Substitutions in a nanobody against universal stress protein G

The target was universal stress protein G from Vibrionales: MSLNRILMPVDLAYPEVVKREVEMALKLISENGVIDMLYVDDARVHHSMVPTVSGSTFSDKHLSVFDSVQTMLEELVPRPHRGKSIIRNGIVFDEVVIQAKQSNADAIVMASAKPKFRSYLLGSNAAKVVRHAHCSVFVVR

The starting nanobody, numbered sequentially like the target, was: QVQLQESGGGLVQPGGSLRLSCAASGTISRLRIMGWYRQAPGKERELVASIIGSDYKYYAESVEGRFTISRDNVKNTLYLQMNSLKPEDTAMYYCRDYIRESWGQGTQVTVSS

All structures and outcomes below were computed, so they are plausible predictions that no experiment has checked.

Round 1 combined p.Asp55Gly in CDR2 with p.Tyr98Glu in CDR3 and gave a much poorer predicted binder. Asp55 had hydrogen-bonded to target Ser54, and Tyr98 had rested against target Pro15 and Glu16. The variant could not be placed reliably. A carboxylate near Glu16 may have been repelled, but that effect could not be separated from the loss of Asp55. The starting design remained the parent.

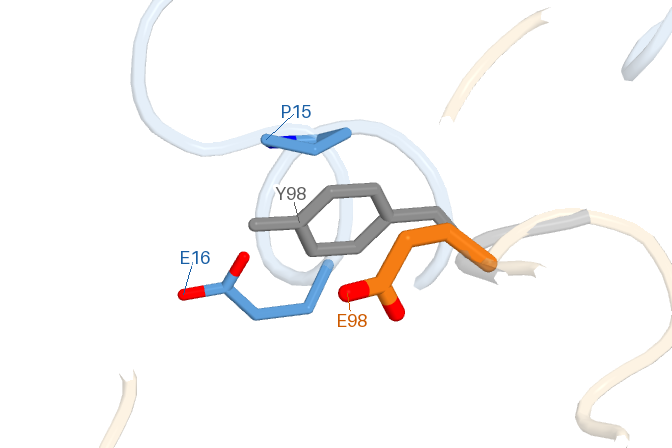
The site of p.Tyr98Glu, with the old side chain gray, the new one orange, and target Pro15 and Glu16 blue. Dashes in these pictures mark polar contacts in a single prediction; some don't hold up in repeat predictions, and the text doesn't count them.

In round 2, p.Arg32Tyr in CDR1 was predicted to be harmful. Arginine had formed a hydrogen bond to Thr71 and salt bridges to Glu74 and Glu75 on a target helix. Tyrosine still lay against Thr71 and Glu75 but made none of those bonds, and its rigid ring may have suited this acidic surface poorly.

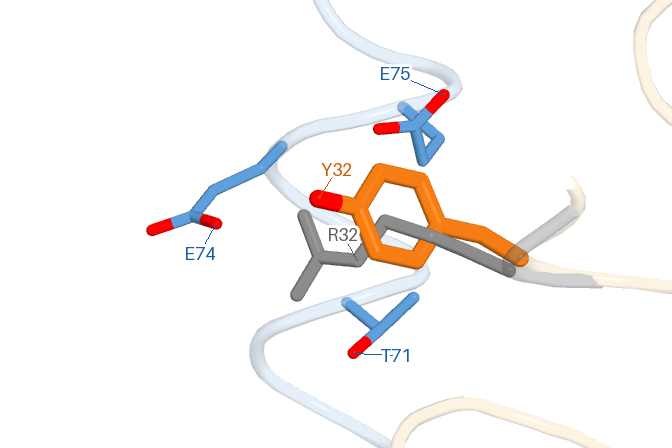
Binder p.Arg32Tyr beside target Thr71, Glu74 and Glu75.

Round 3 paired p.Tyr56Phe in CDR2 with p.Tyr98Phe, producing a better predicted binder that became the parent. Both rings kept their target neighbors: Leu12, Pro51, Val53, Ser64, Val65 and Ser68 for residue 56, and Pro15 and Glu16 for residue 98. Binder Asp55 lost its bond to the backbone of target Ser54. The contacts did not explain the gain, though a ring without a hydroxyl is generally easier to bury.

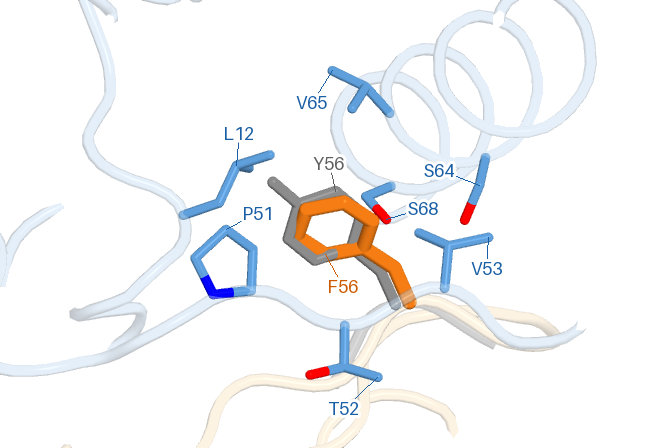
Binder p.Tyr56Phe among target residues including Leu12, Pro51, Val65 and Ser68.

Round 4, p.Gly53Ser with p.Phe98Asn, was predicted to be very harmful. Gly53 in CDR2 had only grazed target Asp67 and Thr71, while Phe98 had covered target Pro15 and Glu16. No dependable binding arrangement emerged. Aromatic rings sit well against proline, so losing this one was a plausible cause, although serine may have contributed.

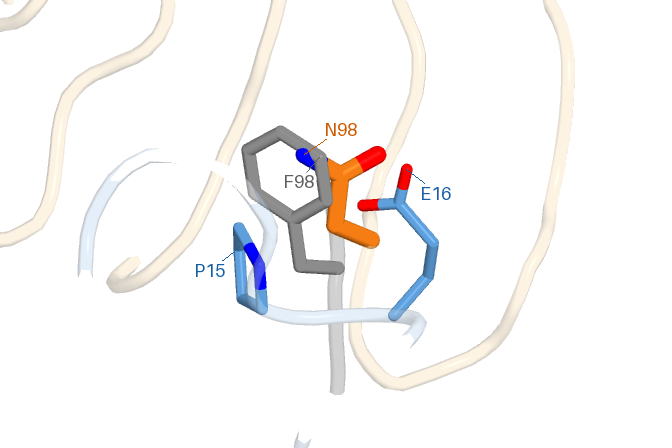
Binder p.Phe98Asn with target Pro15 and Glu16.

Round 5 introduced p.Arg32Met, p.Ile33Tyr and p.Phe98Arg, and the result was a far poorer predicted binder. Ile33 in CDR1 had nestled among target Pro15, Thr71, Met72 and Glu75, where tyrosine may have been too large. The charge at binder position 32 and the ring at 98 also disappeared, and with the variant's placement uncertain, no single cause stood out.

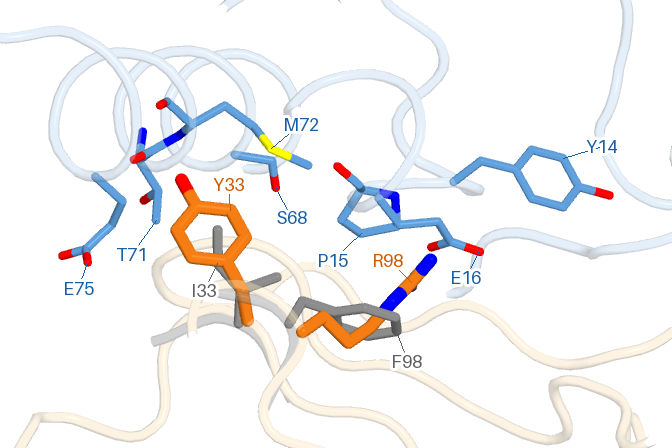
Binder p.Ile33Tyr and p.Phe98Arg, overlaid on the parent's pose, near target Pro15, Glu16, Thr71, Met72 and Glu75.

In round 6, p.Gly53Lys was predicted to be harmless, but brought no gain and was not kept. Lysine reached target Asp67 and Thr71 and formed a salt bridge with the aspartate. Meanwhile, hydrogen bonds from binder Arg32 to target Thr71 and from binder Ser54 to target Asp67 disappeared, perhaps canceling the benefit.

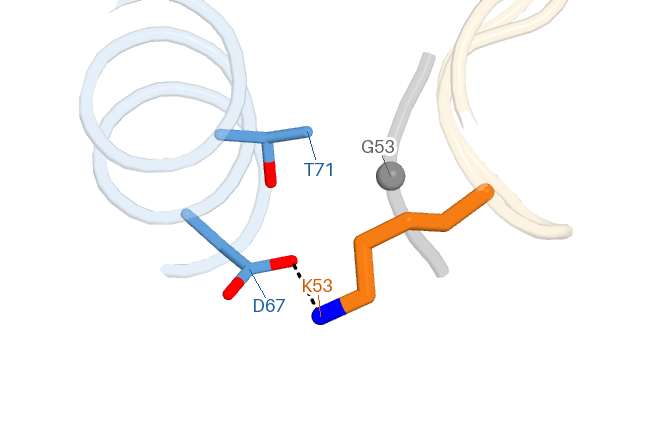
Binder p.Gly53Lys next to target Asp67 and Thr71.

Round 7 brought together p.Arg32Leu, p.Tyr59Pro and p.Phe98Trp and yielded a much poorer predicted binder, with no trustworthy model of the complex. The backbone of Tyr59 in CDR2 had hydrogen-bonded to that of target Val50. Proline lacks an amide hydrogen and restricts the backbone, so it could have disturbed this pairing. Leucine beside the target's glutamates or an oversized ring at its Pro15 could also have been responsible.

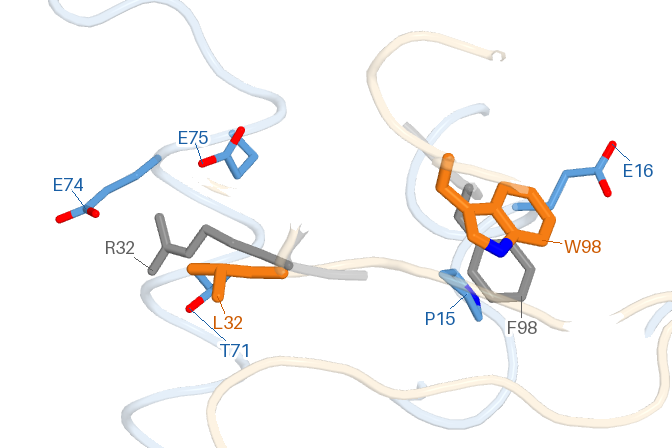
Binder p.Arg32Leu and p.Phe98Trp with target Pro15, Glu16, Thr71, Glu74 and Glu75.

Round 8 tested p.Glu101Asp in CDR3, which left predicted binding about the same and the parent in place. Glutamate had formed a salt bridge with target Lys19 while lying near the like charge of target Glu23. The shorter aspartate gave up both the attraction and the repulsion. Elsewhere, binder Arg30 gained a salt bridge to target Glu75 and binder Ser54 lost a hydrogen bond to target Asp67, suggesting an even trade.

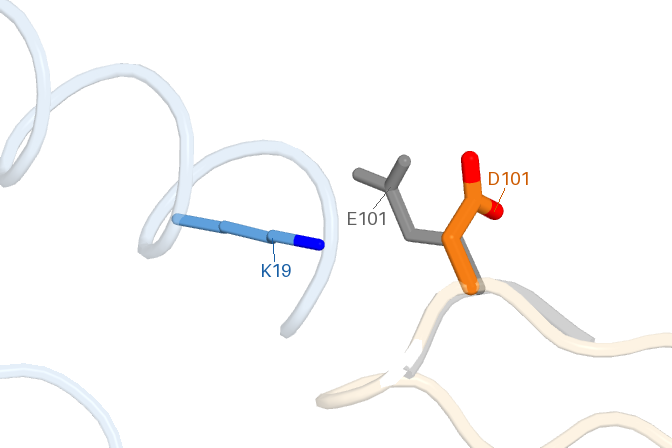
Binder p.Glu101Asp near target Lys19.

In round 9, p.Arg32Lys, p.Phe56Tyr and p.Phe98Tyr were together predicted to be harmful. Lysine kept the salt bridge to target Glu75 but lost target Glu74 and Thr71, while the tyrosines touched the same residues as the phenylalanines. Because this variant also undid round 3, the decline could not be pinned on lysine.

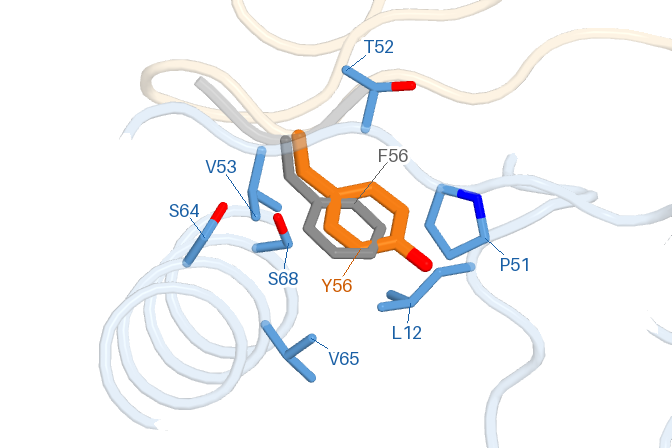
Binder p.Phe56Tyr among target residues including Leu12, Pro51, Val53 and Ser68.

Round 10, p.Arg32Ser alone, was predicted to be harmless, and the parent stayed. Serine hydrogen-bonded to target Glu75 but gave up arginine's salt bridges and its bond to target Thr71, and binder Ile33 lost contact with Glu75. The salt bridges therefore looked replaceable. Tyrosine's trouble in round 2 may instead have been its bulk, or its failure to supply any polar bond in return.

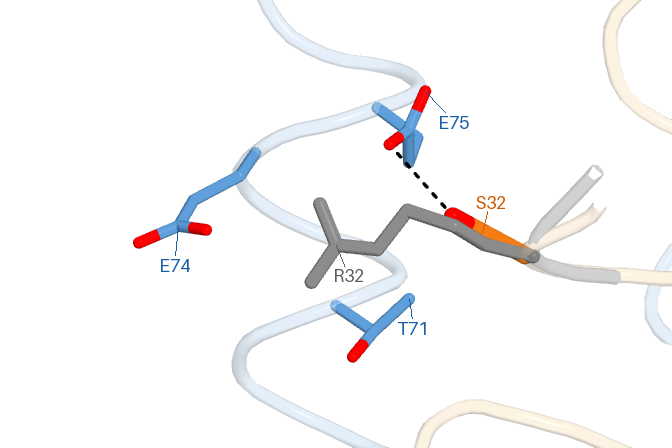
Binder p.Arg32Ser beside target Thr71, Glu74 and Glu75.

In round 11, p.Ile99Val in CDR3 was predicted to be helpful and was carried forward. Isoleucine had touched target Glu75 and Leu76, whereas valine, one carbon smaller, touched only Glu75. Binder Glu61 gained contact with target Ser48, and binder Ser54 lost a hydrogen bond to target Asp67. These shifts offered no clear reason for the improvement.

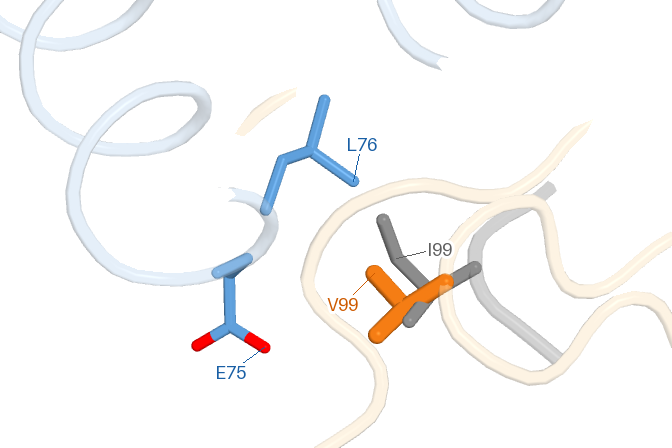
Binder p.Ile99Val with target Glu75 and Leu76.

Round 12 combined p.Ile28Thr, p.Ile52Val and p.Tyr58His into a better predicted binder, the new parent. Residue 28 in CDR1 made no lasting target contact in either form. In CDR2, Ile52 had touched target Leu12, Ser68, Thr71 and Met72; valine kept Ser68 and Met72 and added a backbone hydrogen bond to Ser68. Tyr58 had spanned target Leu12, Ala13 and Met49 through Pro51, while histidine met only Ala13.

Binder Ser54 regained its bond to target Asp67, but binder Arg32 lost its bond to target Thr71, and binder Leu47 and Phe56 parted from target Met49 and Pro51, respectively. Smaller side chains may have let CDR2 settle against the helix, though no substitution could be credited individually.

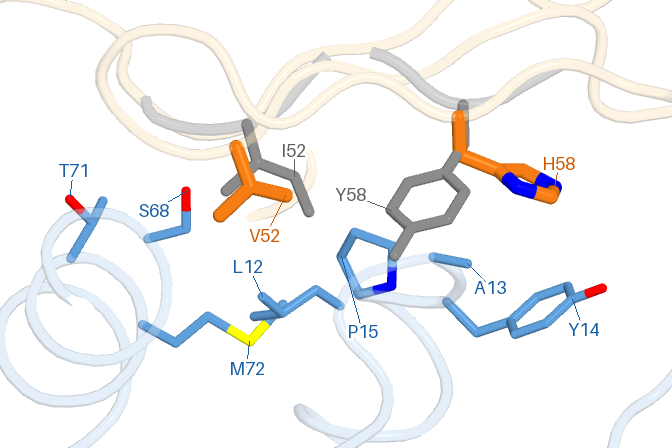
Binder p.Ile52Val and p.Tyr58His with target residues including Leu12, Ala13, Ser68 and Met72.

Round 13, p.Arg32His with p.Asp55Asn, gave a poorer predicted binder. Histidine stayed against target Thr71 and Glu75 without salt bridges, much as tyrosine had. Asparagine lost the hydrogen bond that Asp55 by then made to target Ser64, and binder Phe56 slipped away from target Ser68. Either substitution could have caused the decline.

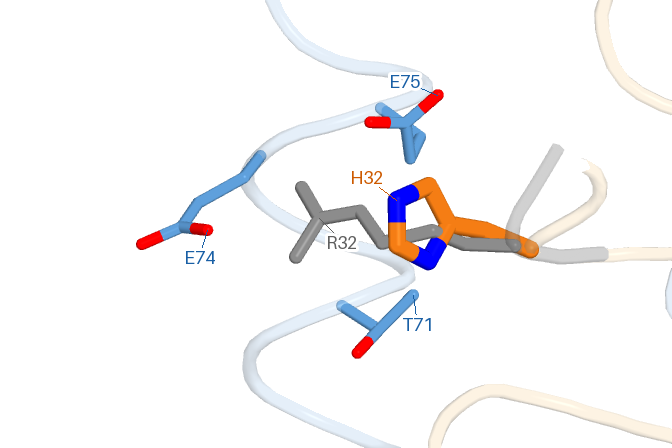
Binder p.Arg32His near target Thr71, Glu74 and Glu75.

In round 14, p.Phe56Tyr with p.Phe98Lys was predicted to be very harmful. Residue 56 kept target Leu12 but lost target Ser68. Lys98 lay against target Pro15 and formed a salt bridge with target Glu16, while binder Glu101 no longer pressed against target Lys19. The new charge pair apparently could not make up for the missing ring, the added hydroxyl, or both.

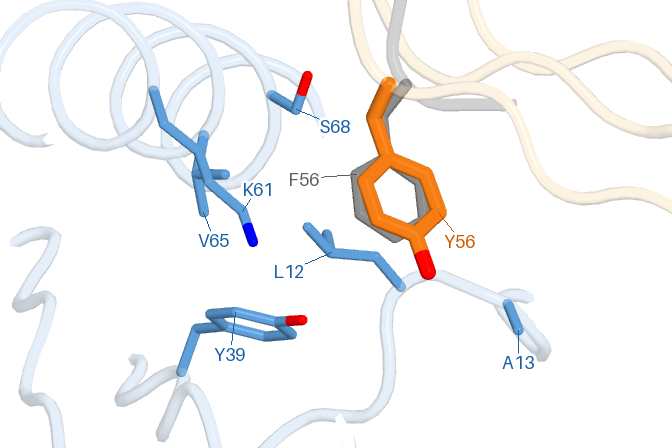
Binder p.Phe56Tyr among target residues including Leu12, Tyr39, Val65 and Ser68.

Round 15 paired p.Phe56Thr with p.Val99Leu and produced a far poorer predicted binder. Threonine still touched target Leu12 and hydrogen-bonded to target Ser68, leucine kept contact with target Glu75, and binder Arg32 recovered its bond to target Thr71. Lost aromatic surface at 56 or extra bulk at 99 may have outweighed the added hydrogen bonds.

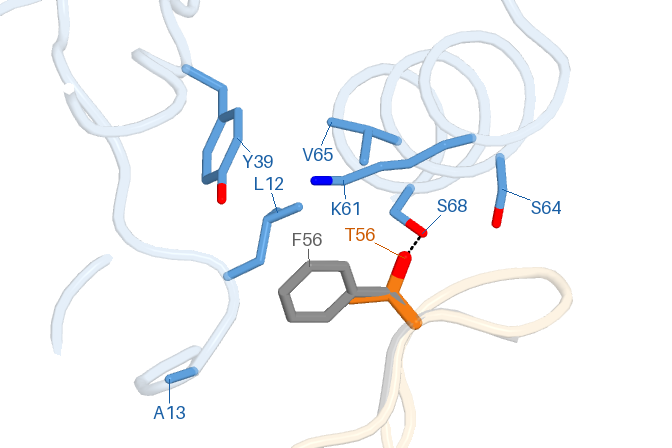
Binder p.Phe56Thr with target residues including Leu12, Ser64, Val65 and Ser68.

In round 16, p.Arg30Pro in CDR1 was predicted to be harmless but was not adopted. Neither side chain held a persistent contact with the target, which fitted the lack of change.

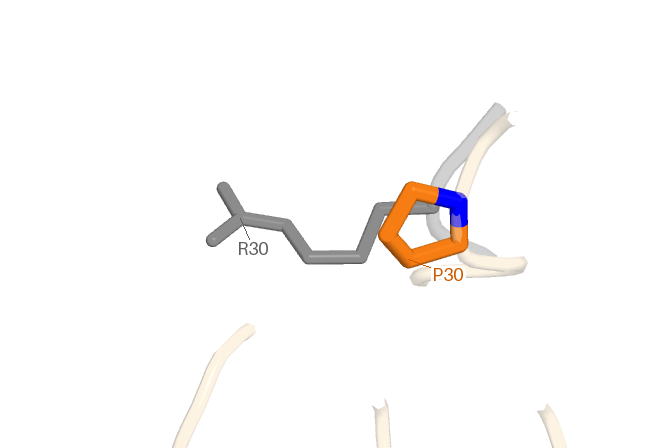
Binder p.Arg30Pro, with no target residue near enough to draw.

The best design overall came from round 12 and was a far better predicted binder than the start. It carried p.Ile28Thr, p.Ile52Val, p.Tyr56Phe, p.Tyr58His, p.Tyr98Phe and p.Ile99Val.

Its sequence was: QVQLQESGGGLVQPGGSLRLSCAASGTTSRLRIMGWYRQAPGKERELVASIVGSDFKHYAESVEGRFTISRDNVKNTLYLQMNSLKPEDTAMYYCRDFVRESWGQGTQVTVSS

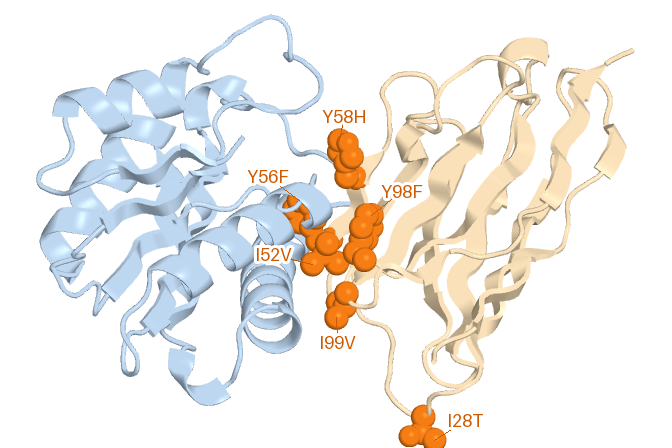
The final complex, with the target pale blue, the binder pale orange, and side chains that differ from the start as orange spheres.

For this target, the predictions favored phenylalanine at binder position 56, against target Leu12 and Ser68, and at 98, against target Pro15 and Glu16. Compact branched side chains accompanied these rings: Ile33 and Val52 near target Met72, and Val99 at target Glu75, the only substitution predicted to help when tested alone. His58 met target Ala13. Among polar residues, binder Ser54 and Asp55 hydrogen-bonded to target Asp67 and Ser64, respectively. Binder position 32 accepted arginine or serine facing the helix's glutamates, and position 101 accepted either acidic residue near target Lys19.

The predictions disfavored tyrosine at binder position 32. With less certainty, because the substitutions came in groups, they also argued against histidine at 32, threonine or tyrosine at 56, and charged, polar or larger residues at 98. They gave no support to trading either phenylalanine for a new salt bridge or hydrogen bond.